# Designing a minibinder against a DUF4178 domain-containing protein

The target is a bacterial DUF4178 domain-containing protein: MTAFMQSYQSFTKKELVAIVHSIPLGRESGGMMMELKLVKNGRIESAQEFMIKGDQWSIEGDILKWKDWLNFLGLHTMYNLSRVRGRYVDTQEEIQNTPTVYSLVDKEKDPVWRWLHKYGHKLPFITAVYGNTVFTYPSEEKTYEIYVTTSGFMLQVEEK

The starting binder is: QLKEYLEKNERDQKEFKEVFLDFKKNNKDDEDYEYIYYFMRDRFIIFKIIYFKLKKMVEEEERQ

A model of the two together, with the target as the first chain:
């Protein structure tokens, strides 16, 4: 019981999955430079830089929500980060501009997530499969952390 | 408490096995079959591990 519960507590904590630092390139350039660090098991697994047009950066992903009793027993939220994109606050700009989109898709996992969105409800352990997005403004002074929780992705400013 | 989780696991494992068998029978020609097959297989393995741990914990409680 105790060893299992300790393992369970480790699995239900929020998990850091990405770190974002972005620099606005000025109003005339109309974009930002975004550095995305993907985190796995507490370690930075990759770092990529993206040139993004728009007012805000956004990161999209997928979430598989387990039934509550499985989360209680320590089953990690399954997730995927699938896209980086630019976002305009003004809807007319969003309609009129060519979108900036970059893929983060893992080739082996993409067919699984497509299947899960369609048929995941057939699996007895799953509460839901859904898409989730976080976004905010670029800021040279701030670094953002993206966590996954049992409720989906959560965006926080790094405390310093 | 633990017995309830064990019973839930047993029912869900049986249902999952049926879904997995149906998938294997009816989807072998799908170009994405292999990716989905391994996803299901890996989840089945994890679910059995949880079942084994729950069963061991229930047995230890009953010895008291």
């Amino acid at each position: 019981m105790t060893a299992f519960m300790q393992s369970y507590q480790s699995f239900t904590k929020k998990e850091l999955v990405a770190i974002v630092h972005s620099i606005p390139l000025g109003r005339e350039s109309g974009g930002m430079m975004m550095e995305l660090k993907l985190v796995k098991n507490g370690r930075i697994e990759s770092a990529q830089e993206f040139m993004i047009k728009g007012d805000q950066w956004s990161i999209e992903g997928d979430i598989l929500k387990w039934k509550d009793w499985l989360n209680f027993l320590g089953l990690h939220t399954m997730y995927n980060l699938s896209r980086v994109r630019g976002r305009y606050v003004d809807t007319q700009e969003e309609i009129q501009n060519t979108p900036t989109v970059y893929s983060l898709v893992d080739k082996e996992k993409d067919p699984v997530w497509r299947w899960l969105h369609k048929y995941g409800h057939k699996l007895p352990f799953i509460t839901a499969v859904y898409g989730n997005t976080v976004f905010t403004y670029p800021s040279e002074e701030k670094t953002y952390e993206i966590y996954v929780t049992t409720s989906g992705f959560m965006l926080q400013v790094e405390e310093k | 408490q633990l017995k309830e989780y064990l019973e839930k696991n047993e029912r869900d494992q049986k249902e999952f096995k049926e879904v997995f068998l149906d998938f294997k029978k009816n989807n072998k020609d799908d170009e994405d079959y292999e990716y989905i097959y391994y996803f299901m297989r890996d989840r089945f393995i994890i679910f059995k591990i949880i079942y084994f741990k729950l069963k061991k914990m229930v047995e230890e409680e009953e010895r008291q």

Every structure and binding outcome here comes from computation, not from experiment.

1. Does the binder fare worse with F16Q and F39Y than its parent sequence, the best design so far? Yes, predicted binding is far worse. In the parent, Phe16 rests on the target's Leu123, Pro124 and Phe125, and Phe39 on its Met78, Val112 and Leu116. The variant has no reliable pose, perhaps because both swaps bring polar groups to greasy surfaces.

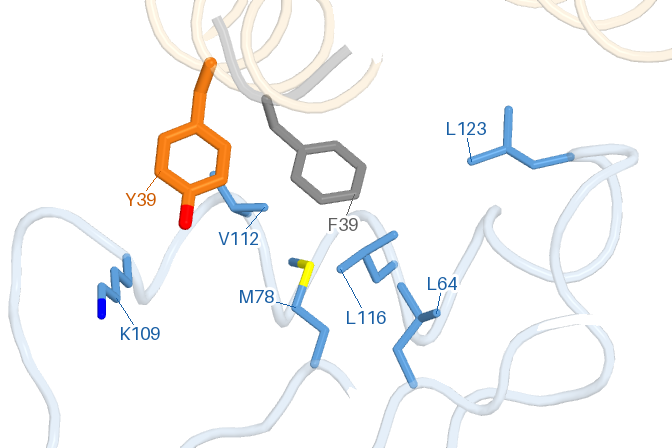
F39Y near target Met78, Val112 and Leu116, with the old side chain gray, the new one orange and target residues blue. These views use one predicted model apiece and draw its polar contacts as dashes; the discussion ignores those that don't recur across predictions.

2. Do F16D and F39A make the complex less stable? Yes, it is predicted to be much less stable, and no dependable pose emerges. Aspartate puts a charge where a ring met hydrophobic target residues, while alanine removes the other ring. Either could be responsible.

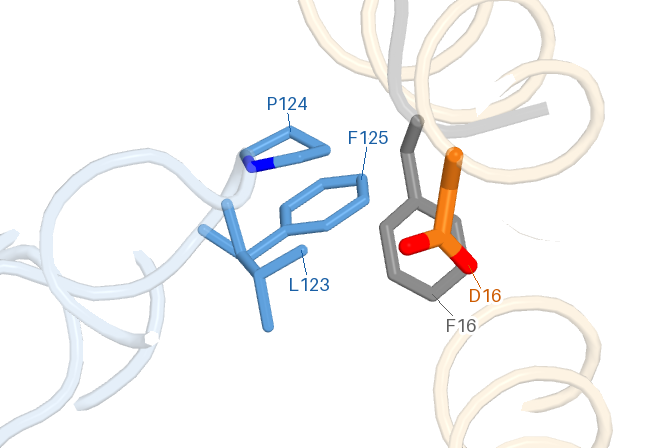
F16D beside target Leu123, Pro124 and Phe125.

3. If only improvements are kept, do F23P and F47M qualify? They do not; predicted binding drops sharply. The binder's Phe23 only grazes target Trp115, while its Phe47 lies against target Leu70 and Phe125. The variant cannot be placed with confidence. Proline may disrupt the first helix, though its effect is not separated from methionine's.

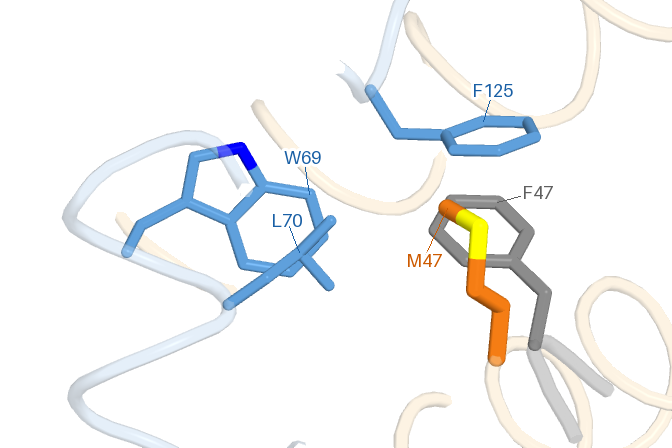
F47M among target Trp69, Leu70 and Phe125.

4. Do Y5F, Y35F and F47L enhance binding? No, they reduce it in the model. The new phenylalanines keep the tyrosines' target partners, Trp69 and Phe72 for position 5 and Glu108 and Pro111 for position 35. Leu47 holds target Phe125 but loses Leu70. That gap may matter, as may the missing hydroxyls.

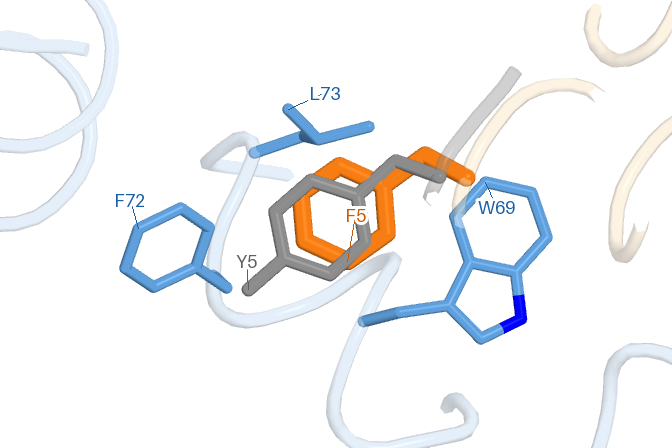
Y5F beside target Trp69, Phe72 and Leu73.

5. Could F47W and I50M cost the binder some grip? Yes, the predicted grip loosens. Trp47 keeps target Phe125 and trades Leu70 for Trp69 and Pro124. Met50 settles on target Leu70 and Leu73, which isoleucine only brushed, but binder Lys8 leaves target Trp69. The bulkier ring may disturb the fit despite the added contacts.

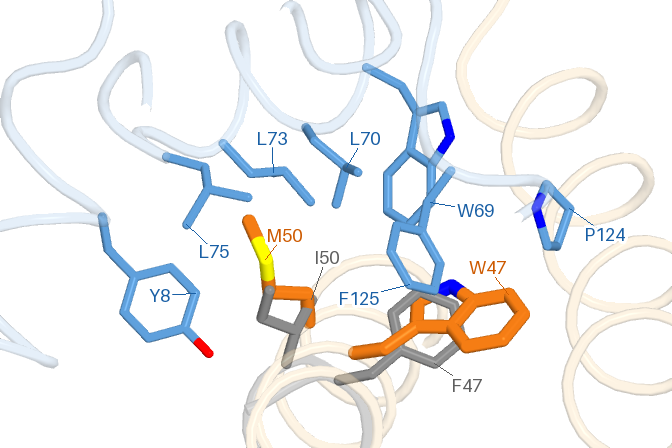
F47W and I50M near target Trp69, Leu70, Leu73 and Phe125.

6. What do F16D and F47W do to binding? They are predicted to impair it severely, leaving no trustworthy pose. Both swaps have appeared in losing pairs, and both replace rings that touch target Phe125. A charge and extra bulk may be too much for this hydrophobic patch.

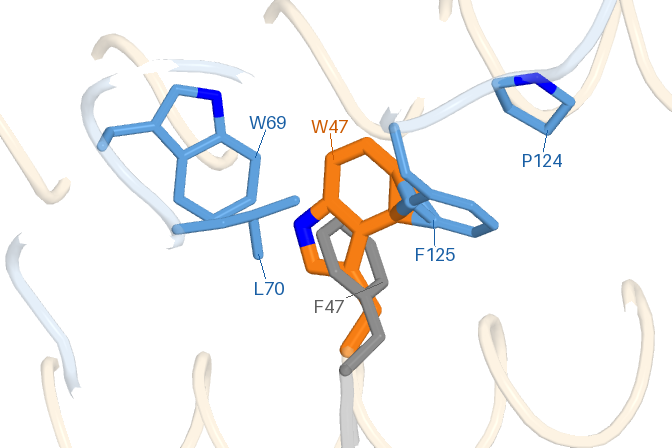
F47W with target Trp69, Leu70, Pro124 and Phe125.

7. Is the binder worse with D12S, F16Y and V19W? No, it is predicted to bind about the same, so the parent stays. Ser12 touches target Phe125 where aspartate touched Pro124, and Tyr16 keeps both of those but loses Leu123. Trp19 leans on target Lys122 and Leu123, which valine hardly reached, and binder Phe47 gains target Trp66. Gains and losses may cancel.

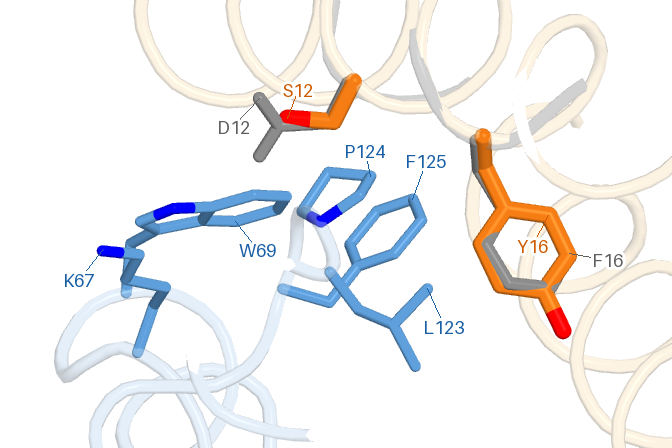
F16Y and D12S near target Trp69, Leu123, Pro124 and Phe125.

8. Do Y5R, Q13M and I36L destabilize the association? Yes, greatly, according to the prediction, which finds no convincing pose. The parent's Tyr5 lies on target Trp69 and Phe72, its Ile36 meets target Trp115, and its Gln13 has no lasting contact. Losing the aromatic ring is a plausible cause, but it is not tested alone.

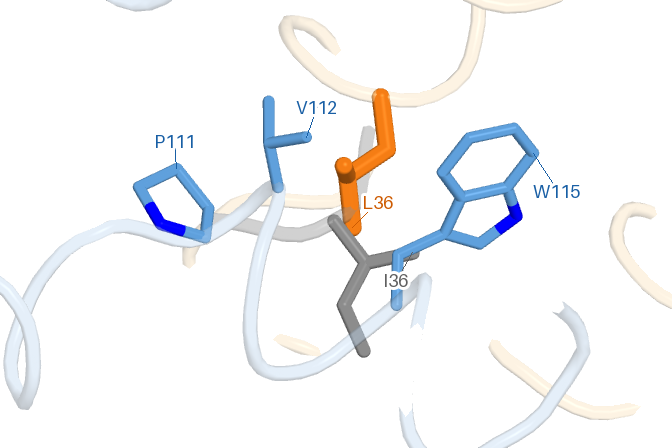
I36L beside target Pro111, Val112 and Trp115.

9. Do K8E and F39Y earn a place in the sequence? They do not; computed binding falls steeply and the pose is uncertain. K8E reverses a charge beside target Trp69. F39Y, shared with round 1, adds a hydroxyl that may find no partner among target Met78, Val112 and Leu116.

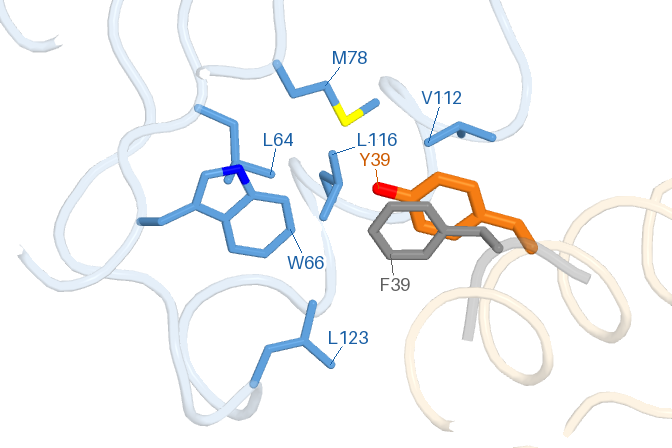
F39Y near target Leu64, Trp66, Met78, Val112 and Leu116.

10. Does the variant with I36S and F39W bind more strongly? No, predicted binding weakens. Ser36 still touches target Trp115, and Trp39 adds target Leu64, Trp115 and Leu123 to phenylalanine's partners. However, binder Tyr35 loses target Glu108, and binder Arg43 loses target Trp66. The larger ring may displace its neighbors, or serine may cover Trp115 poorly.

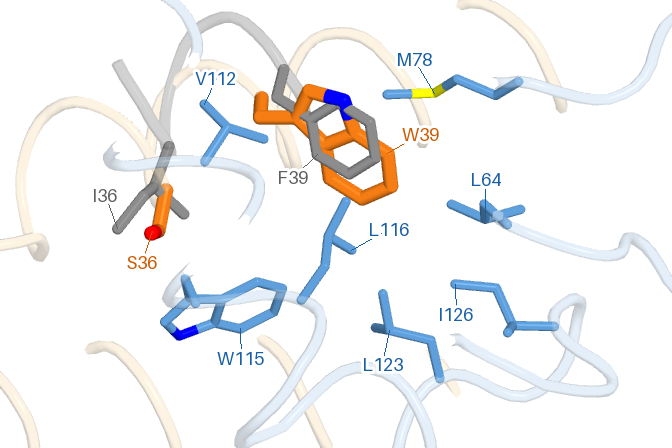
F39W and I36S near target Leu64, Met78, Val112, Trp115 and Leu116.

11. Could N9A and V19F loosen the binder's hold? No, the modelled hold tightens, and this becomes the parent sequence. Ala9 keeps asparagine's contact with target Trp69. Phe19 spans target Trp115, Lys122 and Leu123, plausibly covering surface that valine was too short to use. Binder Lys8 slips away from Trp69, but binder Asp12 gains a hydrogen bond to it, and binder Leu2 and Phe47 reach target Phe72 and Trp66, respectively.

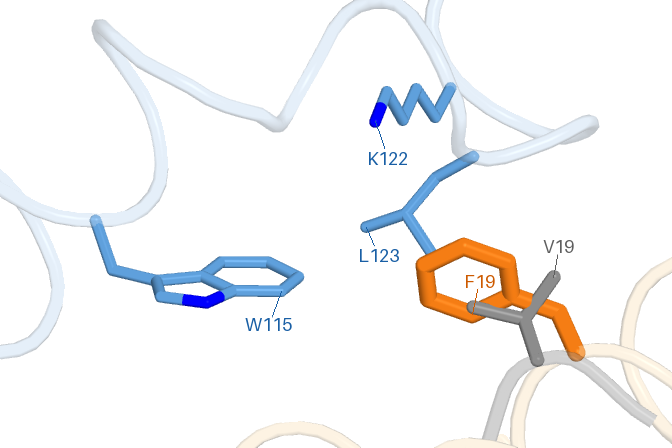
V19F beside target Trp115, Lys122 and Leu123.

12. How do K8E, R43M and I50K affect binding? They enhance it in the prediction, and all three pass into the parent sequence. Glu8 forms a salt bridge with target Lys67, which lysine could not do, and rests on target Trp69. Met43 keeps target Trp66 and adds Met5 and Phe125, a hydrophobic setting that probably suits it better than arginine. Lys50 gives up target Trp69, keeps Leu70 and Leu73, and hydrogen-bonds to the Leu73 backbone. The success of K8E here casts more suspicion on F39Y in round 9.

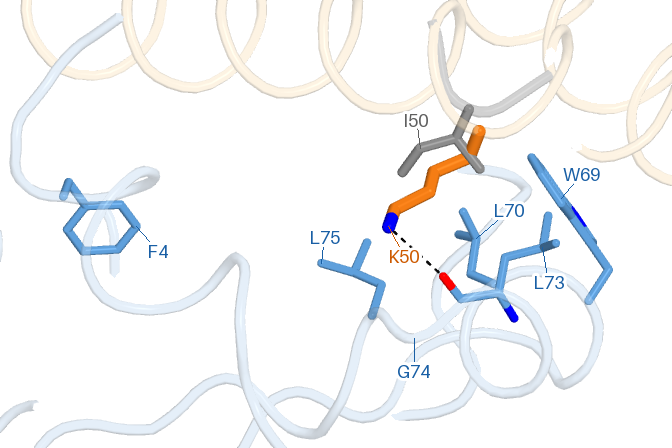
I50K near target Trp69, Leu70, Leu73 and Gly74.

13. Do A9M, F23W and F47M leave the binder worse than its parent? No, predicted binding is about level, and the swaps are dropped. Met9 adds target Phe125 to Trp69, Trp23 only skims target Trp115 as before, and Met47 keeps target Trp66, Leu70 and Phe125. Binder Leu2 and Tyr5 lose target Phe72, perhaps offsetting any gain. Position 47 appears able to manage without a ring.

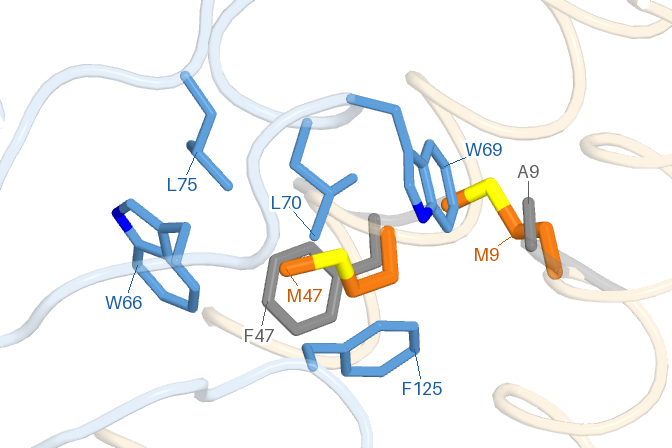
F47M and A9M near target Trp66, Trp69, Leu70 and Phe125.

14. Is the complex less stable with E8D, F47Y and K50E? Yes, its computed stability declines. The shorter Asp8 loses the salt bridge to target Lys67. Tyr47 exchanges target Trp66, Leu70 and Phe125 for Trp69 alone. Glu50 hydrogen-bonds to target Tyr8 but cannot donate lysine's bond to the target Leu73 backbone. Any of these losses could contribute.

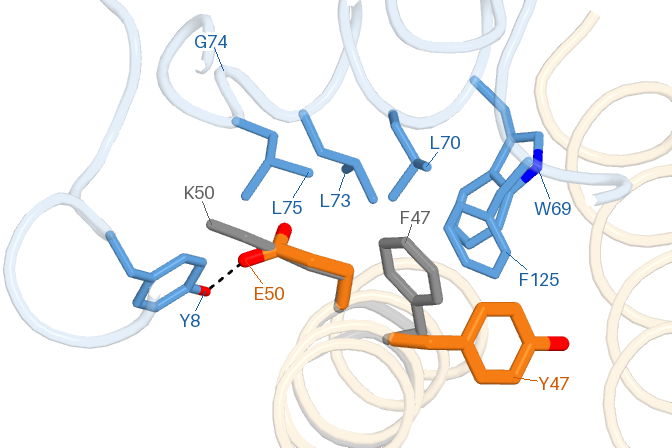
K50E and F47Y near target Tyr8, Trp69, Leu70 and Leu73.

15. Are E8G and F16L worth keeping? They are not; predicted binding goes down. Gly8 has no side chain to pair with target Lys67 or lie on Trp69, and glycine tends to weaken helices. Leu16 keeps target Phe125 but loses Leu123 and Pro124, suggesting that hydrophobicity alone does not replace a broad ring.

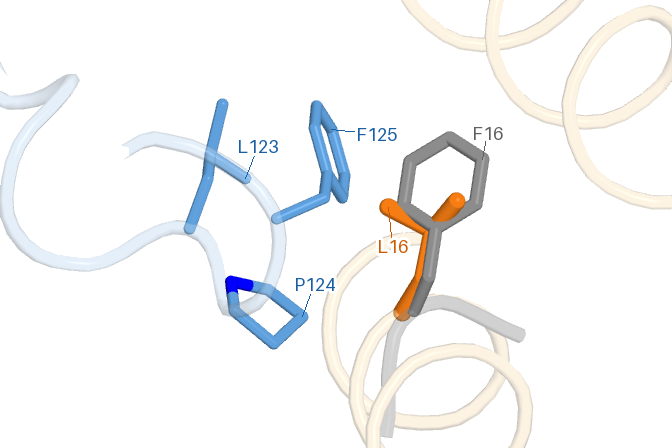
F16L with target Leu123, Pro124 and Phe125.

16. Do F16S and F39L improve binding? No, they are predicted to reduce it. Ser16 stays near target Pro124 and Phe125 but loses Leu123. Leu39 retains only target Val112, giving up Phe4, Met5, Met78 and Leu116. Both smaller side chains probably leave hydrophobic surface uncovered.

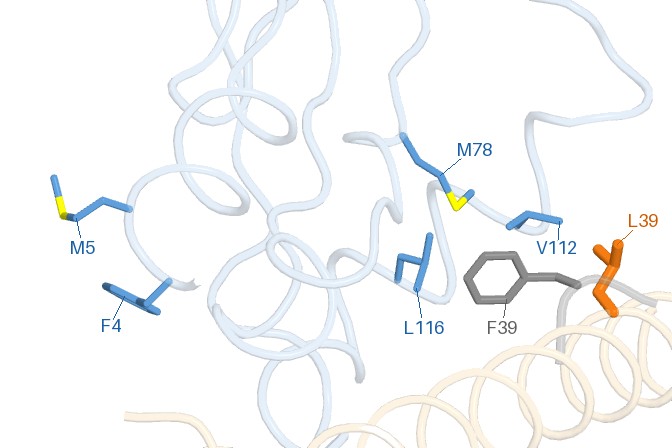
F39L near target Phe4, Met5, Met78, Val112 and Leu116.

17. Might Y38R and F47L weaken the grip? No, the predicted grip strengthens, and the pair joins the parent sequence. Arg38 makes no steady contact, whereas tyrosine touched target Thr2. Leu47 trades target Trp66 for Trp69 while keeping Leu70 and Phe125. The contacts do not clearly explain the gain. In round 4 leucine missed Leu70, so its value may depend on the surrounding sequence.

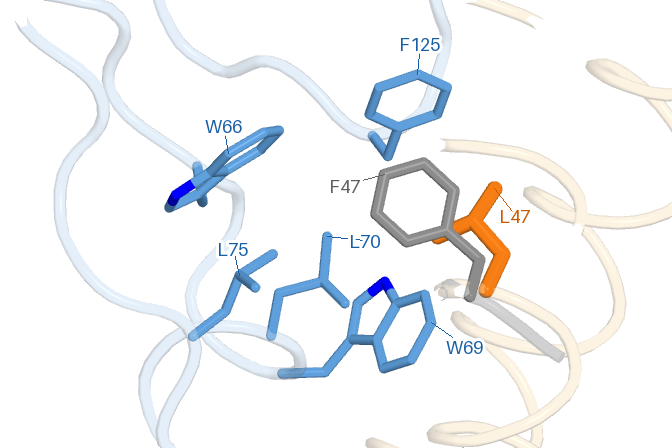
F47L among target Trp66, Trp69, Leu70 and Phe125.

18. What happens to binding with F39H and K50G? It is heavily impaired in the model. His39 keeps target Val112 but leaves Met78 and Leu116 for Thr2 and Phe4. Gly50 loses both the packing on target Leu70 and the hydrogen bond to the Leu73 backbone. A more polar ring and a missing side chain likely weaken two separate parts of the interface.

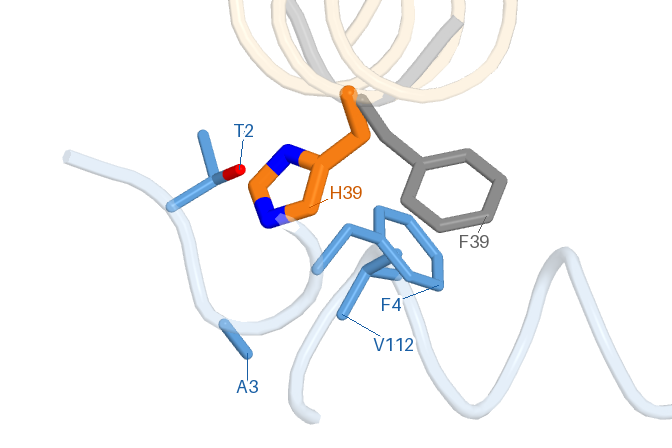
F39H near target Thr2, Phe4 and Val112, with the old binder laid onto the new pose.

19. Is the binder worse with M40K and I46L? Yes, it is predicted to bind worse, and the parent stands. Lys40 loses methionine's contact with target Trp115, while Leu46 keeps target Leu75 and adds Met5. Binder Phe20 and Phe23 now touch Trp115, but apparently do not compensate. The charge at position 40 is the likelier cause, though the pair leaves this open.

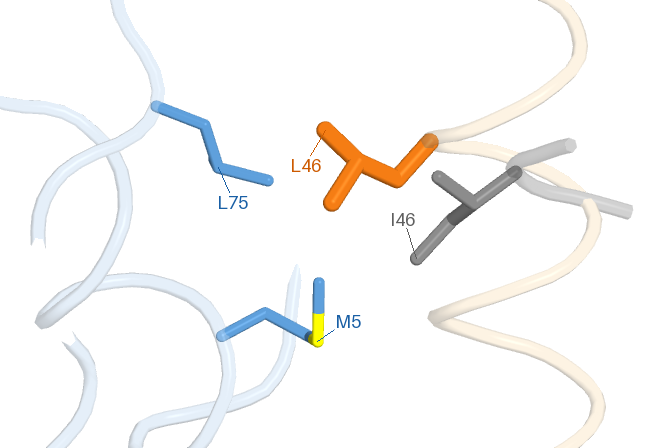
I46L beside target Met5 and Leu75.

The best design comes from round 17 and carries K8E, N9A, V19F, Y38R, R43M, F47L and I50K. It has a confidently modelled interface and is predicted to bind far better than the start.

Its sequence is: QLKEYLEEAERDQKEFKEFFLDFKKNNKDDEDYEYIYRFMRDMFIILKIKYFKLKKMVEEEERQ

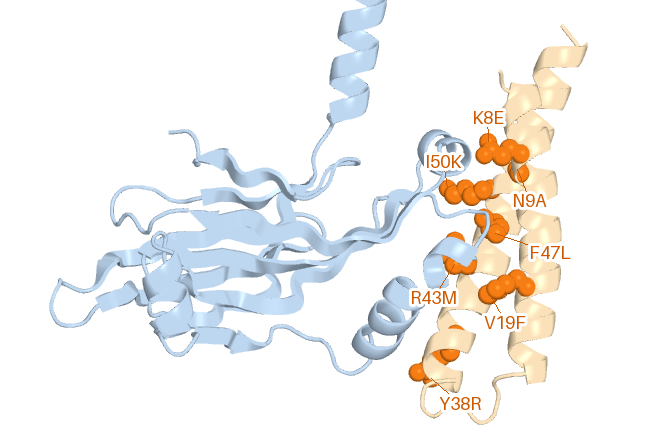
The whole final complex, with the target pale blue, the binder pale orange and side chains that differ from the start as orange spheres.

The predictions favor a binder whose two helices cover the target's hydrophobic surface with well-fitted side chains. Since the swaps come in groups, each preference is an inference. Binder Phe16 suits target Leu123, Pro124 and Phe125, and binder Phe39 suits target Met78, Val112 and Leu116. Every variant that replaces Phe39 fares worse, and at position 16 only the tyrosine variant holds level.

Around these anchors, the predictions favor binder Phe19, Ile36 and Met40 against target Trp115, Met43 against target Trp66 and Phe125, and Tyr5 against target Trp69 and Phe72. Position 47 suits a moderately sized nonpolar residue that reaches target Leu70 and Phe125, with leucine in the best design and small Ala9 beside target Trp69. Charges are favored where they have partners: binder Glu8 and Asp12 with target Lys67, binder Asp32 with target Arg114, and binder Lys50 with the backbone of target Leu73.

The predictions disfavor small or charged residues at binder position 16, tryptophan or tyrosine at 47, lysine at 40, and proline or glycine at the helical positions tried. A larger side chain that touches more of the target does not necessarily improve predicted binding.